The target is an inhibitor I9 domain-containing protein from the yeast Hanseniaspora, possibly just one domain of it. Its binding site spans several beta strands and neighbouring loops, and the binder is a nanobody. All structures and binding outcomes here are computed predictions, not measurements.

Target sequence: MSFAANDFKTILLTFKDSSAAETFKKQASKLNGEIVHEYSLIKGLAVKVPKSLNLDSLKDNKDHGIVHVEEDQEVKTST

Starting nanobody: QVQLVESGGGLVQPGGSLRLSCAASGISISGEDMGWYRQAPGKQRELVARSGLGGYTEYADSVKGRFTISRDNDKSTVYLQMNSLKPEDTAVYYCNIIIIYRRGFRLEESWGQGTQVTVSS

Modelled complex:
Amino acid sequence: MSFAANDFKTILLTFKDSSAAETFKKQASKLNGEIVHEYSLIKGLAVKVPKSLNLDSLKDNKDHGIVHVEEDQEVKTST
Amino acid sequence: QVQLVESGGGLVQPGGSLRLSCAASGISISGEDMGWYRQAPGKQRELVARSGLGGYTEYADSVKGRFTISRDNDKSTVYLQMNSLKPEDTAVYYCNIIIIYRRGFRLEESWGQGTQVTVSS
Repeated sequence: MSFAANDFKTILLTFKDSSAAETFKKQASKLNGEIVHEYSLIKGLAVKVPKSLNLDSLKDNKDHGIVHVEEDQEVKTST
Repeated sequence: QVQLVESGGGLVQPGGSLRLSCAASGISISGEDMGWYRQAPGKQRELVARSGLGGYTEYADSVKGRFTISRDNDKSTVYLQMNSLKPEDTAVYYCNIIIIYRRGFRLEESWGQGTQVTVSS
């Protein structure tokens, strides 16, 4: 990958149902996003997105069916 | 390892109430997905209620309006308030936690041993 991890961040998304998660997967490239993991038990995706992506706008878009957005910052503050 | 201990089950008459508790040890529950399931004799274990990330809650249709899931993060405890109990609610109730390890993209699921709820006249 010529665009190193420094330009991207990984976020955790959880969805109201599996249909919302599948729809998001099909549209992830529109956000320059890459699905890096699909969680089986919690209707969630780990998505690699540009650091410039506005997460508040992502949360506010009701068409996505997103119920929680979390970026990897809290992991950096724990030992 | 995370351990879950349910309590508060028992025998109650129809129309009665019980409050189940599930205490988690070895983890803070504030960032985790927790829920209650039940299994009646001869039936599959079914979802009763979940308290998920972002404050999302989900209830089985059969318990909506009668049951309320809540949590006390300071005590690492999730509760199920069960009102207007019916004989159909008779089951073993199990607490469930899904622990999300954000590094490594891993989930760990744990169950309690269960607490019996019997609703009988």

Numbering runs sequentially along each chain, not by an antibody scheme. At the start, the binder's CDR3 loop lies across target Y39, L41 and I42 and reaches E70, while CDR2 meets target V67 and H68. Each variant is built on, and compared with, the best design so far, called the template.

The first variant pairs E32N in CDR1 with G104L in CDR3. Neither original residue keeps a steady contact with the target. In the prediction, this variant behaves as a greatly improved binder. The new residues make no lasting contact either, so the contacts do not explain the gain, and neither edit can be credited alone. Both enter the template.

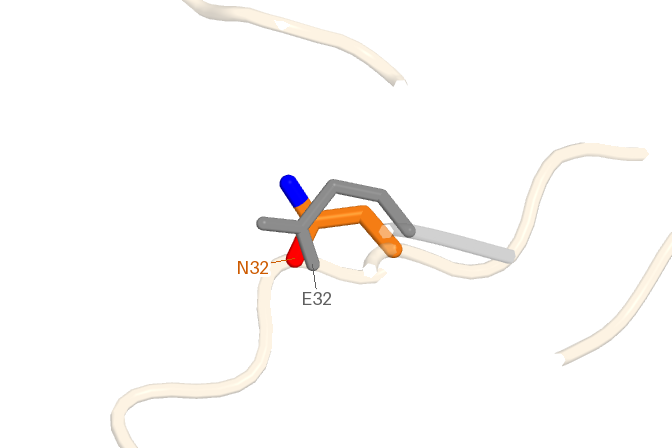
E32N is shown with the old side chain gray and the new one orange; target residues, blue in the close-ups, are too distant to appear here. Dashes in these pictures mark polar contacts in a single prediction; the discussion ignores those that don't recur across predictions.

Y101F removes the hydroxyl from a CDR3 tyrosine that only grazes target Y39. Once it is made, the binder is expected to grip about as tightly as the template does. Phenylalanine brushes Y39 just as lightly, suggesting that the hydroxyl contributes little. The template keeps Y101.

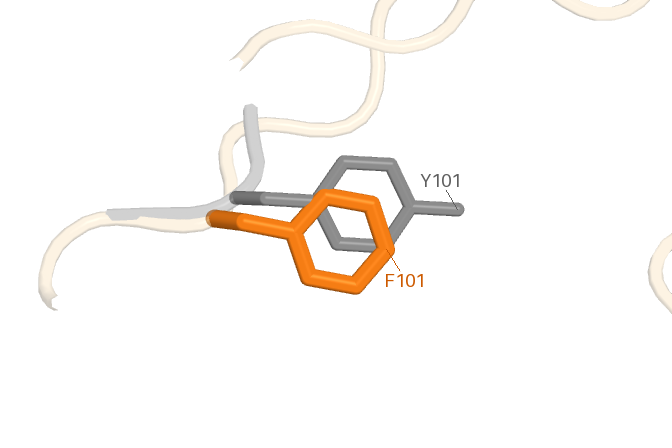
Y101F is shown, with no target residue near enough to draw.

I98V shortens a CDR3 side chain resting on target L41 and I42, while L104G removes a leucine with no stable partner. The short version: likely worse binding. V98 still touches both residues, and the G104 backbone hydrogen-bonds to target H37 and D72. Binder F105 gains contacts but leaves target V36, binder I100 leaves I42, and binder Y56 loses its hydrogen bond to K16. Looser hydrophobic packing may outweigh the new bonds, though the edits cannot be separated. Neither is kept.

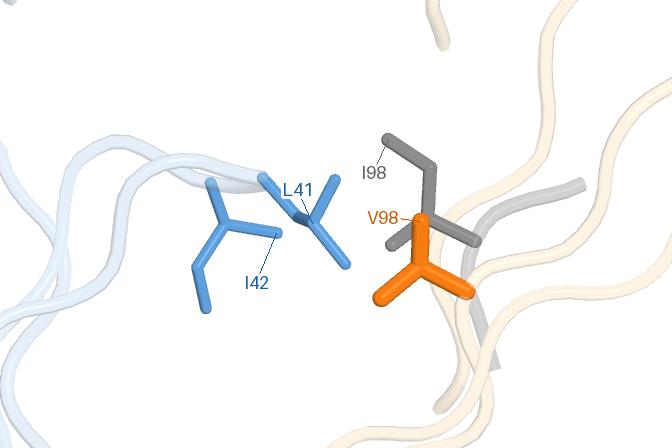
I98V is shown beside target L41 and I42.

Y56K replaces a CDR2 tyrosine that lies against target K16 and V67 and hydrogen-bonds to the K16 backbone. This variant is modelled as a severely compromised binder, with no reliable placement on the target. Lysine probably suits the spot poorly because it trades a broad packing surface for a positive charge beside another lysine. The template is unchanged.

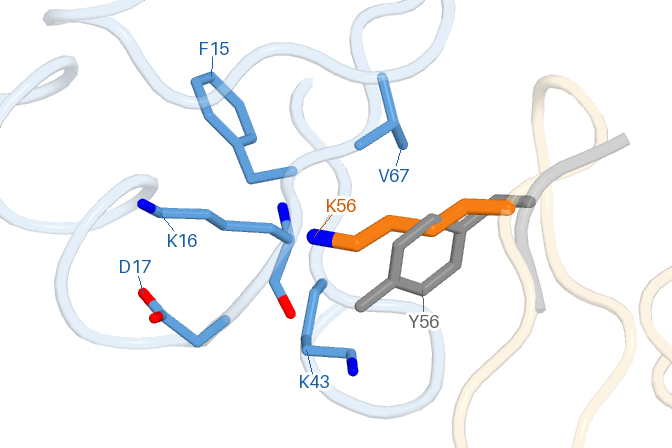
Y56K is overlaid on the template's pose, near target F15, K16, D17, K43 and V67.

L53M changes the CDR2 leucine that sits against target T14 and H68, and Y101V changes the tyrosine skimming target Y39. With both made, the binder is predicted to grip far more loosely than the template. No dependable pose emerges. Flexible methionine may fit less snugly than leucine, or beta-branched valine may disturb CDR3. Both edits are dropped.

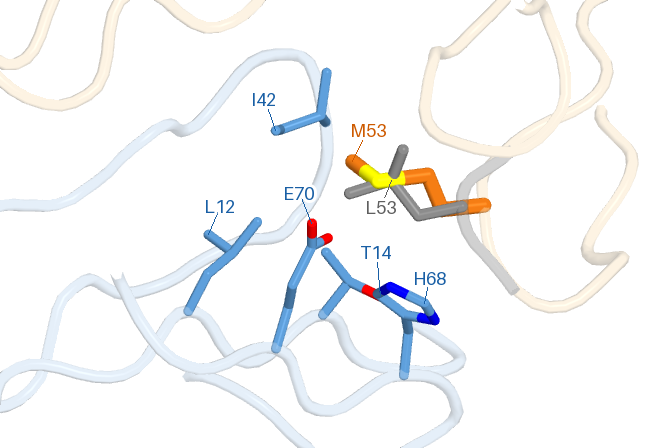
L53M is shown with target L12, T14, I42, H68 and E70.

I100F puts an aromatic ring in place of a CDR3 isoleucine touching target I42. In short, binding is likely much worse. The ring meets target L12 and Y39 instead of I42, and binder F105 also picks up Y39. New contacts need not mean a better fit: the larger side chain plausibly crowds this hydrophobic patch. I100 stays.

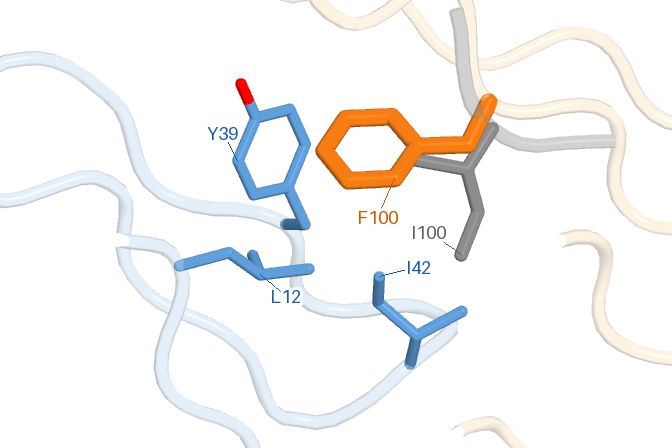
I100F is shown with target L12, Y39 and I42.

R103P replaces a CDR3 arginine that forms a salt bridge with target E74. The variant behaves as an improved binder in the model. Proline rests against target Q73, the backbone of binder L104 bonds to D72, and binder F105 gains I11 and L12. In exchange, F105 gives up V36 and its bond to H37, and binder Y56 loses its bond to K16. Proline restricts the backbone and may favor a loop shape worth more than the salt bridge. P103 joins the template.

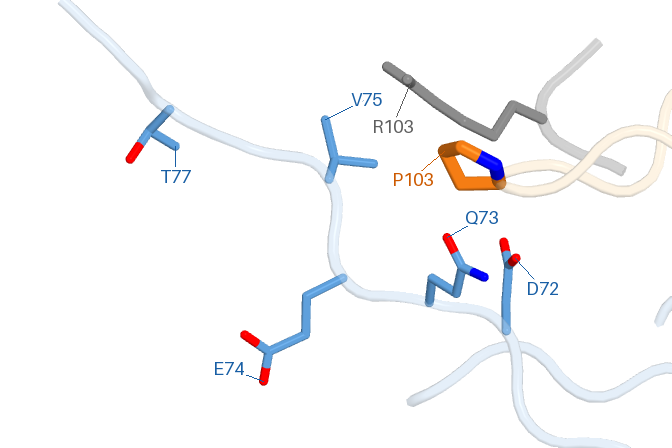
R103P is shown alongside target D72, Q73, E74, V75 and T77.

R102I, F105A and L107F arrive together in CDR3. R102 forms a salt bridge with target E70 and touches Q73. F105 nestles among target T10, I11, L12, Y39, E70 and D72, with a backbone hydrogen bond to Y39, while L107 covers Y39 and I42. Once these edits are made, the computed grip is far looser than the template's, and the binder cannot be placed with confidence. Losing the well-surrounded ring is a plausible cause, but either other edit could contribute. None is carried forward.

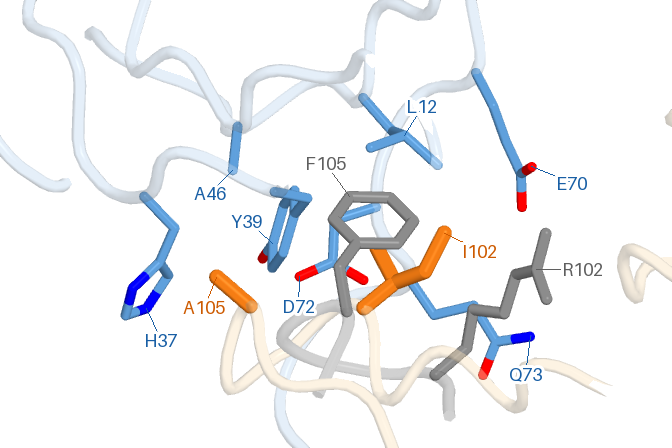
F105A and R102I are overlaid on the template's pose among target L12, H37, Y39, A46, E70, D72 and Q73.

G54H adds a side chain where a CDR2 glycine just brushes target V67 and H68. The short version: likely far worse binding. The model finds no convincing arrangement of the complex. There may be too little room for histidine, or the loop may need backbone angles that glycine adopts most easily. G54 remains.

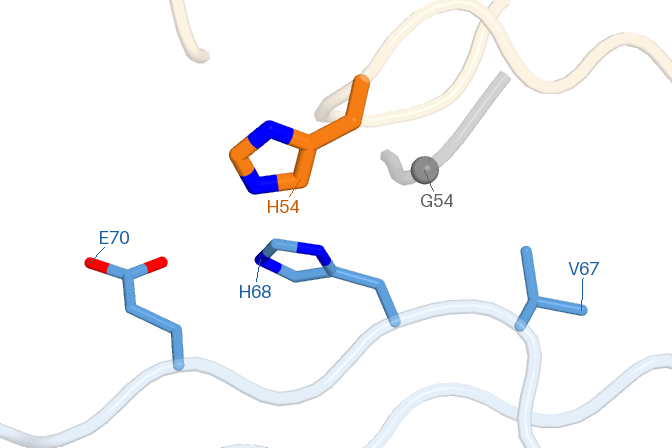
G54H is shown near target V67, H68 and E70.

The next variant combines G52E and Y56L in CDR2 with L104G. G52 has no regular partner, Y56 leans on target K16 and V67, and the L104 backbone bonds to target D72. This variant is predicted to behave as an improved binder. E52 forms a salt bridge with target K43, L56 preserves the packing against K16 and V67, and G104 bonds to both H37 and D72. Elsewhere, binder F105 gains target A46 and binder E109 gains L41, while binder D33 leaves I42. The new charge pair is an attractive explanation, although no variant isolates it. All three edits enter the template.

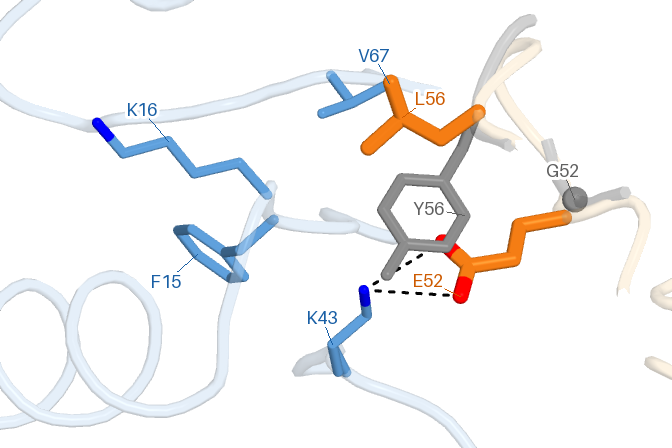
Y56L and G52E are shown with target F15, K16, K43 and V67.

G54K, L107W and E109I alter the glycine at the fringe of target V67 and H68, the leucine on Y39 and I42, and the glutamate against L41. With these in place, the binder is expected to hold much more loosely than the template. K54 reaches H68, and W107 keeps Y39 but swaps I42 for S40. Binder I109 and W111 both touch L41, while binder L56 slips off K16. Added bulk at 54 or 107 may push the loops out of position. The template stands.

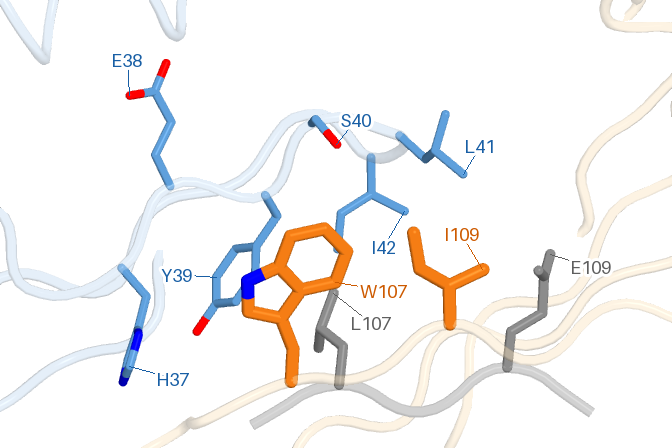
L107W and E109I are shown along target residues H37 through I42.

R50E reverses the charge of a CDR2 residue that has no persistent target contact. In brief, there is likely no change in binding. Glutamate finds no partner either, and although binder L56 loses target K16, the charge at 50 appears to matter little to the interface. R50 is retained.

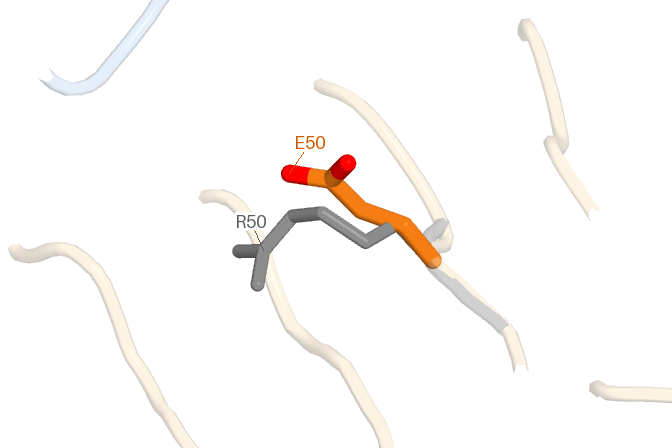
R50E is shown, with no target residue within drawing distance.

G104Q replaces the glycine whose backbone bonds to target H37 and D72. In the model, this variant behaves as a badly compromised binder. The H37 bond survives, but the D72 bond is lost. Size alone is an incomplete explanation, since leucine here bonds to D72 in an earlier template. Glutamine may instead disturb the particular loop shape that now reaches both partners. G104 stays.

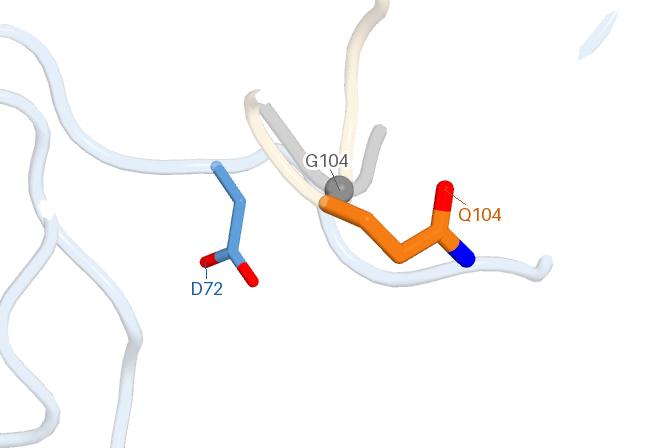
G104Q is shown next to target D72.

R102S shortens the arginine that pairs with target E70 and lies against Q73. Once it is made, the binder is predicted to grip more loosely than the template. Serine still touches Q73 and hydrogen-bonds to target D72 and the Q73 backbone, and binder L53 gains T14. These additions apparently do not make up for a positive charge beside an acidic stretch of the target. The template keeps R102.

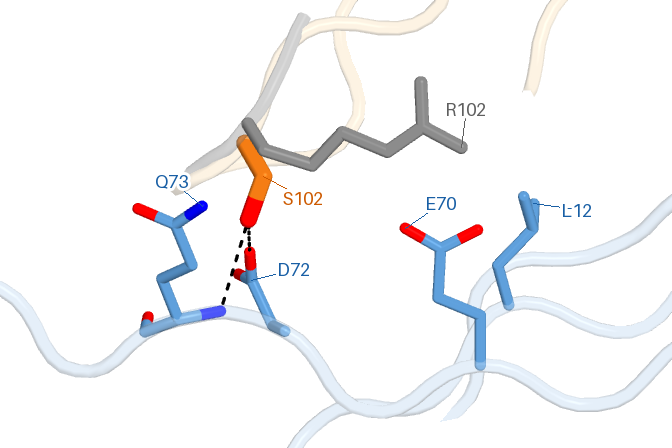
R102S is shown with target L12, E70, D72 and Q73.

L107F, now on its own, changes the leucine spanning target Y39 and I42. The short version: likely much worse binding. Phenylalanine retains only Y39, and binder G104 loses its backbone bond to target H37. Like tryptophan before it, the flat ring seems unable to reach I42 as leucine does, and it may shift the nearby backbone. The edit is discarded.

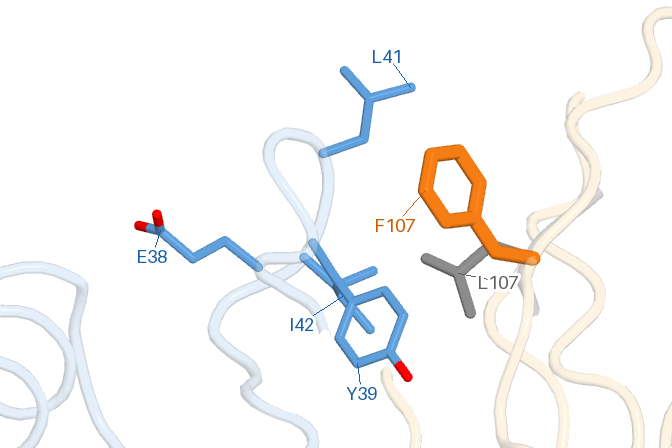
L107F is shown beside target E38, Y39, L41 and I42.

L56Y, G104A and L107I change the leucine on target K16 and V67, the glycine bonded to H37 and D72, and the leucine on Y39 and I42. The variant is computed to be a compromised binder. Y56 touches only V67, A104 preserves the backbone bonds, and I107 keeps Y39 but exchanges I42 for L41. Losing I42 echoes the other replacements at 107 and may contribute, but the blame cannot be assigned to one edit. None is adopted.

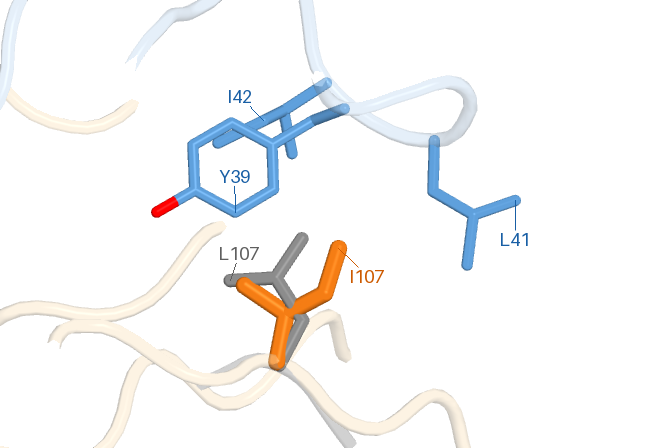
L107I is shown with target Y39, L41 and I42.

The best design overall is the template formed by G52E, Y56L and L104G. It differs from the start by E32N, G52E, Y56L and R103P, with position 104 back at glycine. It is predicted to bind far better than the starting nanobody, and its interface is modelled with confidence.

Final nanobody: QVQLVESGGGLVQPGGSLRLSCAASGISISGNDMGWYRQAPGKQRELVARSELGGLTEYADSVKGRFTISRDNDKSTVYLQMNSLKPEDTAVYYCNIIIIYRPGFRLEESWGQGTQVTVSS

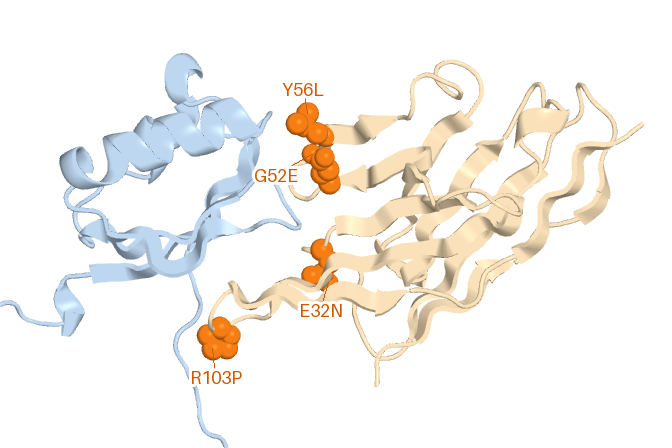
The whole final complex is shown with the target pale blue, the binder pale orange and the side chains that differ from the start as orange spheres.

For this target, the predictions favor a CDR3 that combines closely fitted hydrophobic side chains with backbone hydrogen bonds. Binder F105 sets an aromatic ring against the strands around target T10, I11, L12 and A46, and its backbone bonds to Y39. Around it, branched aliphatic residues are favored: I98 on target L41 and I42, I100 on L12, and L107 across Y39 and I42. Proline at 103 and glycine at 104 suit a loop whose backbone reaches target H37 and D72.

The favored design also matches charges, setting binder R102 against target E70 and, on less direct evidence, binder E52 against target K43. In CDR2 it keeps leucine at 53 on target H68, glycine at 54, and an uncharged packing residue at 56 against target K16 and V67. The predictions argue against aromatic rings at binder positions 100 and 107, bulky residues at 54, lysine at 56, glutamine at 104, and removing the positive charge at 102.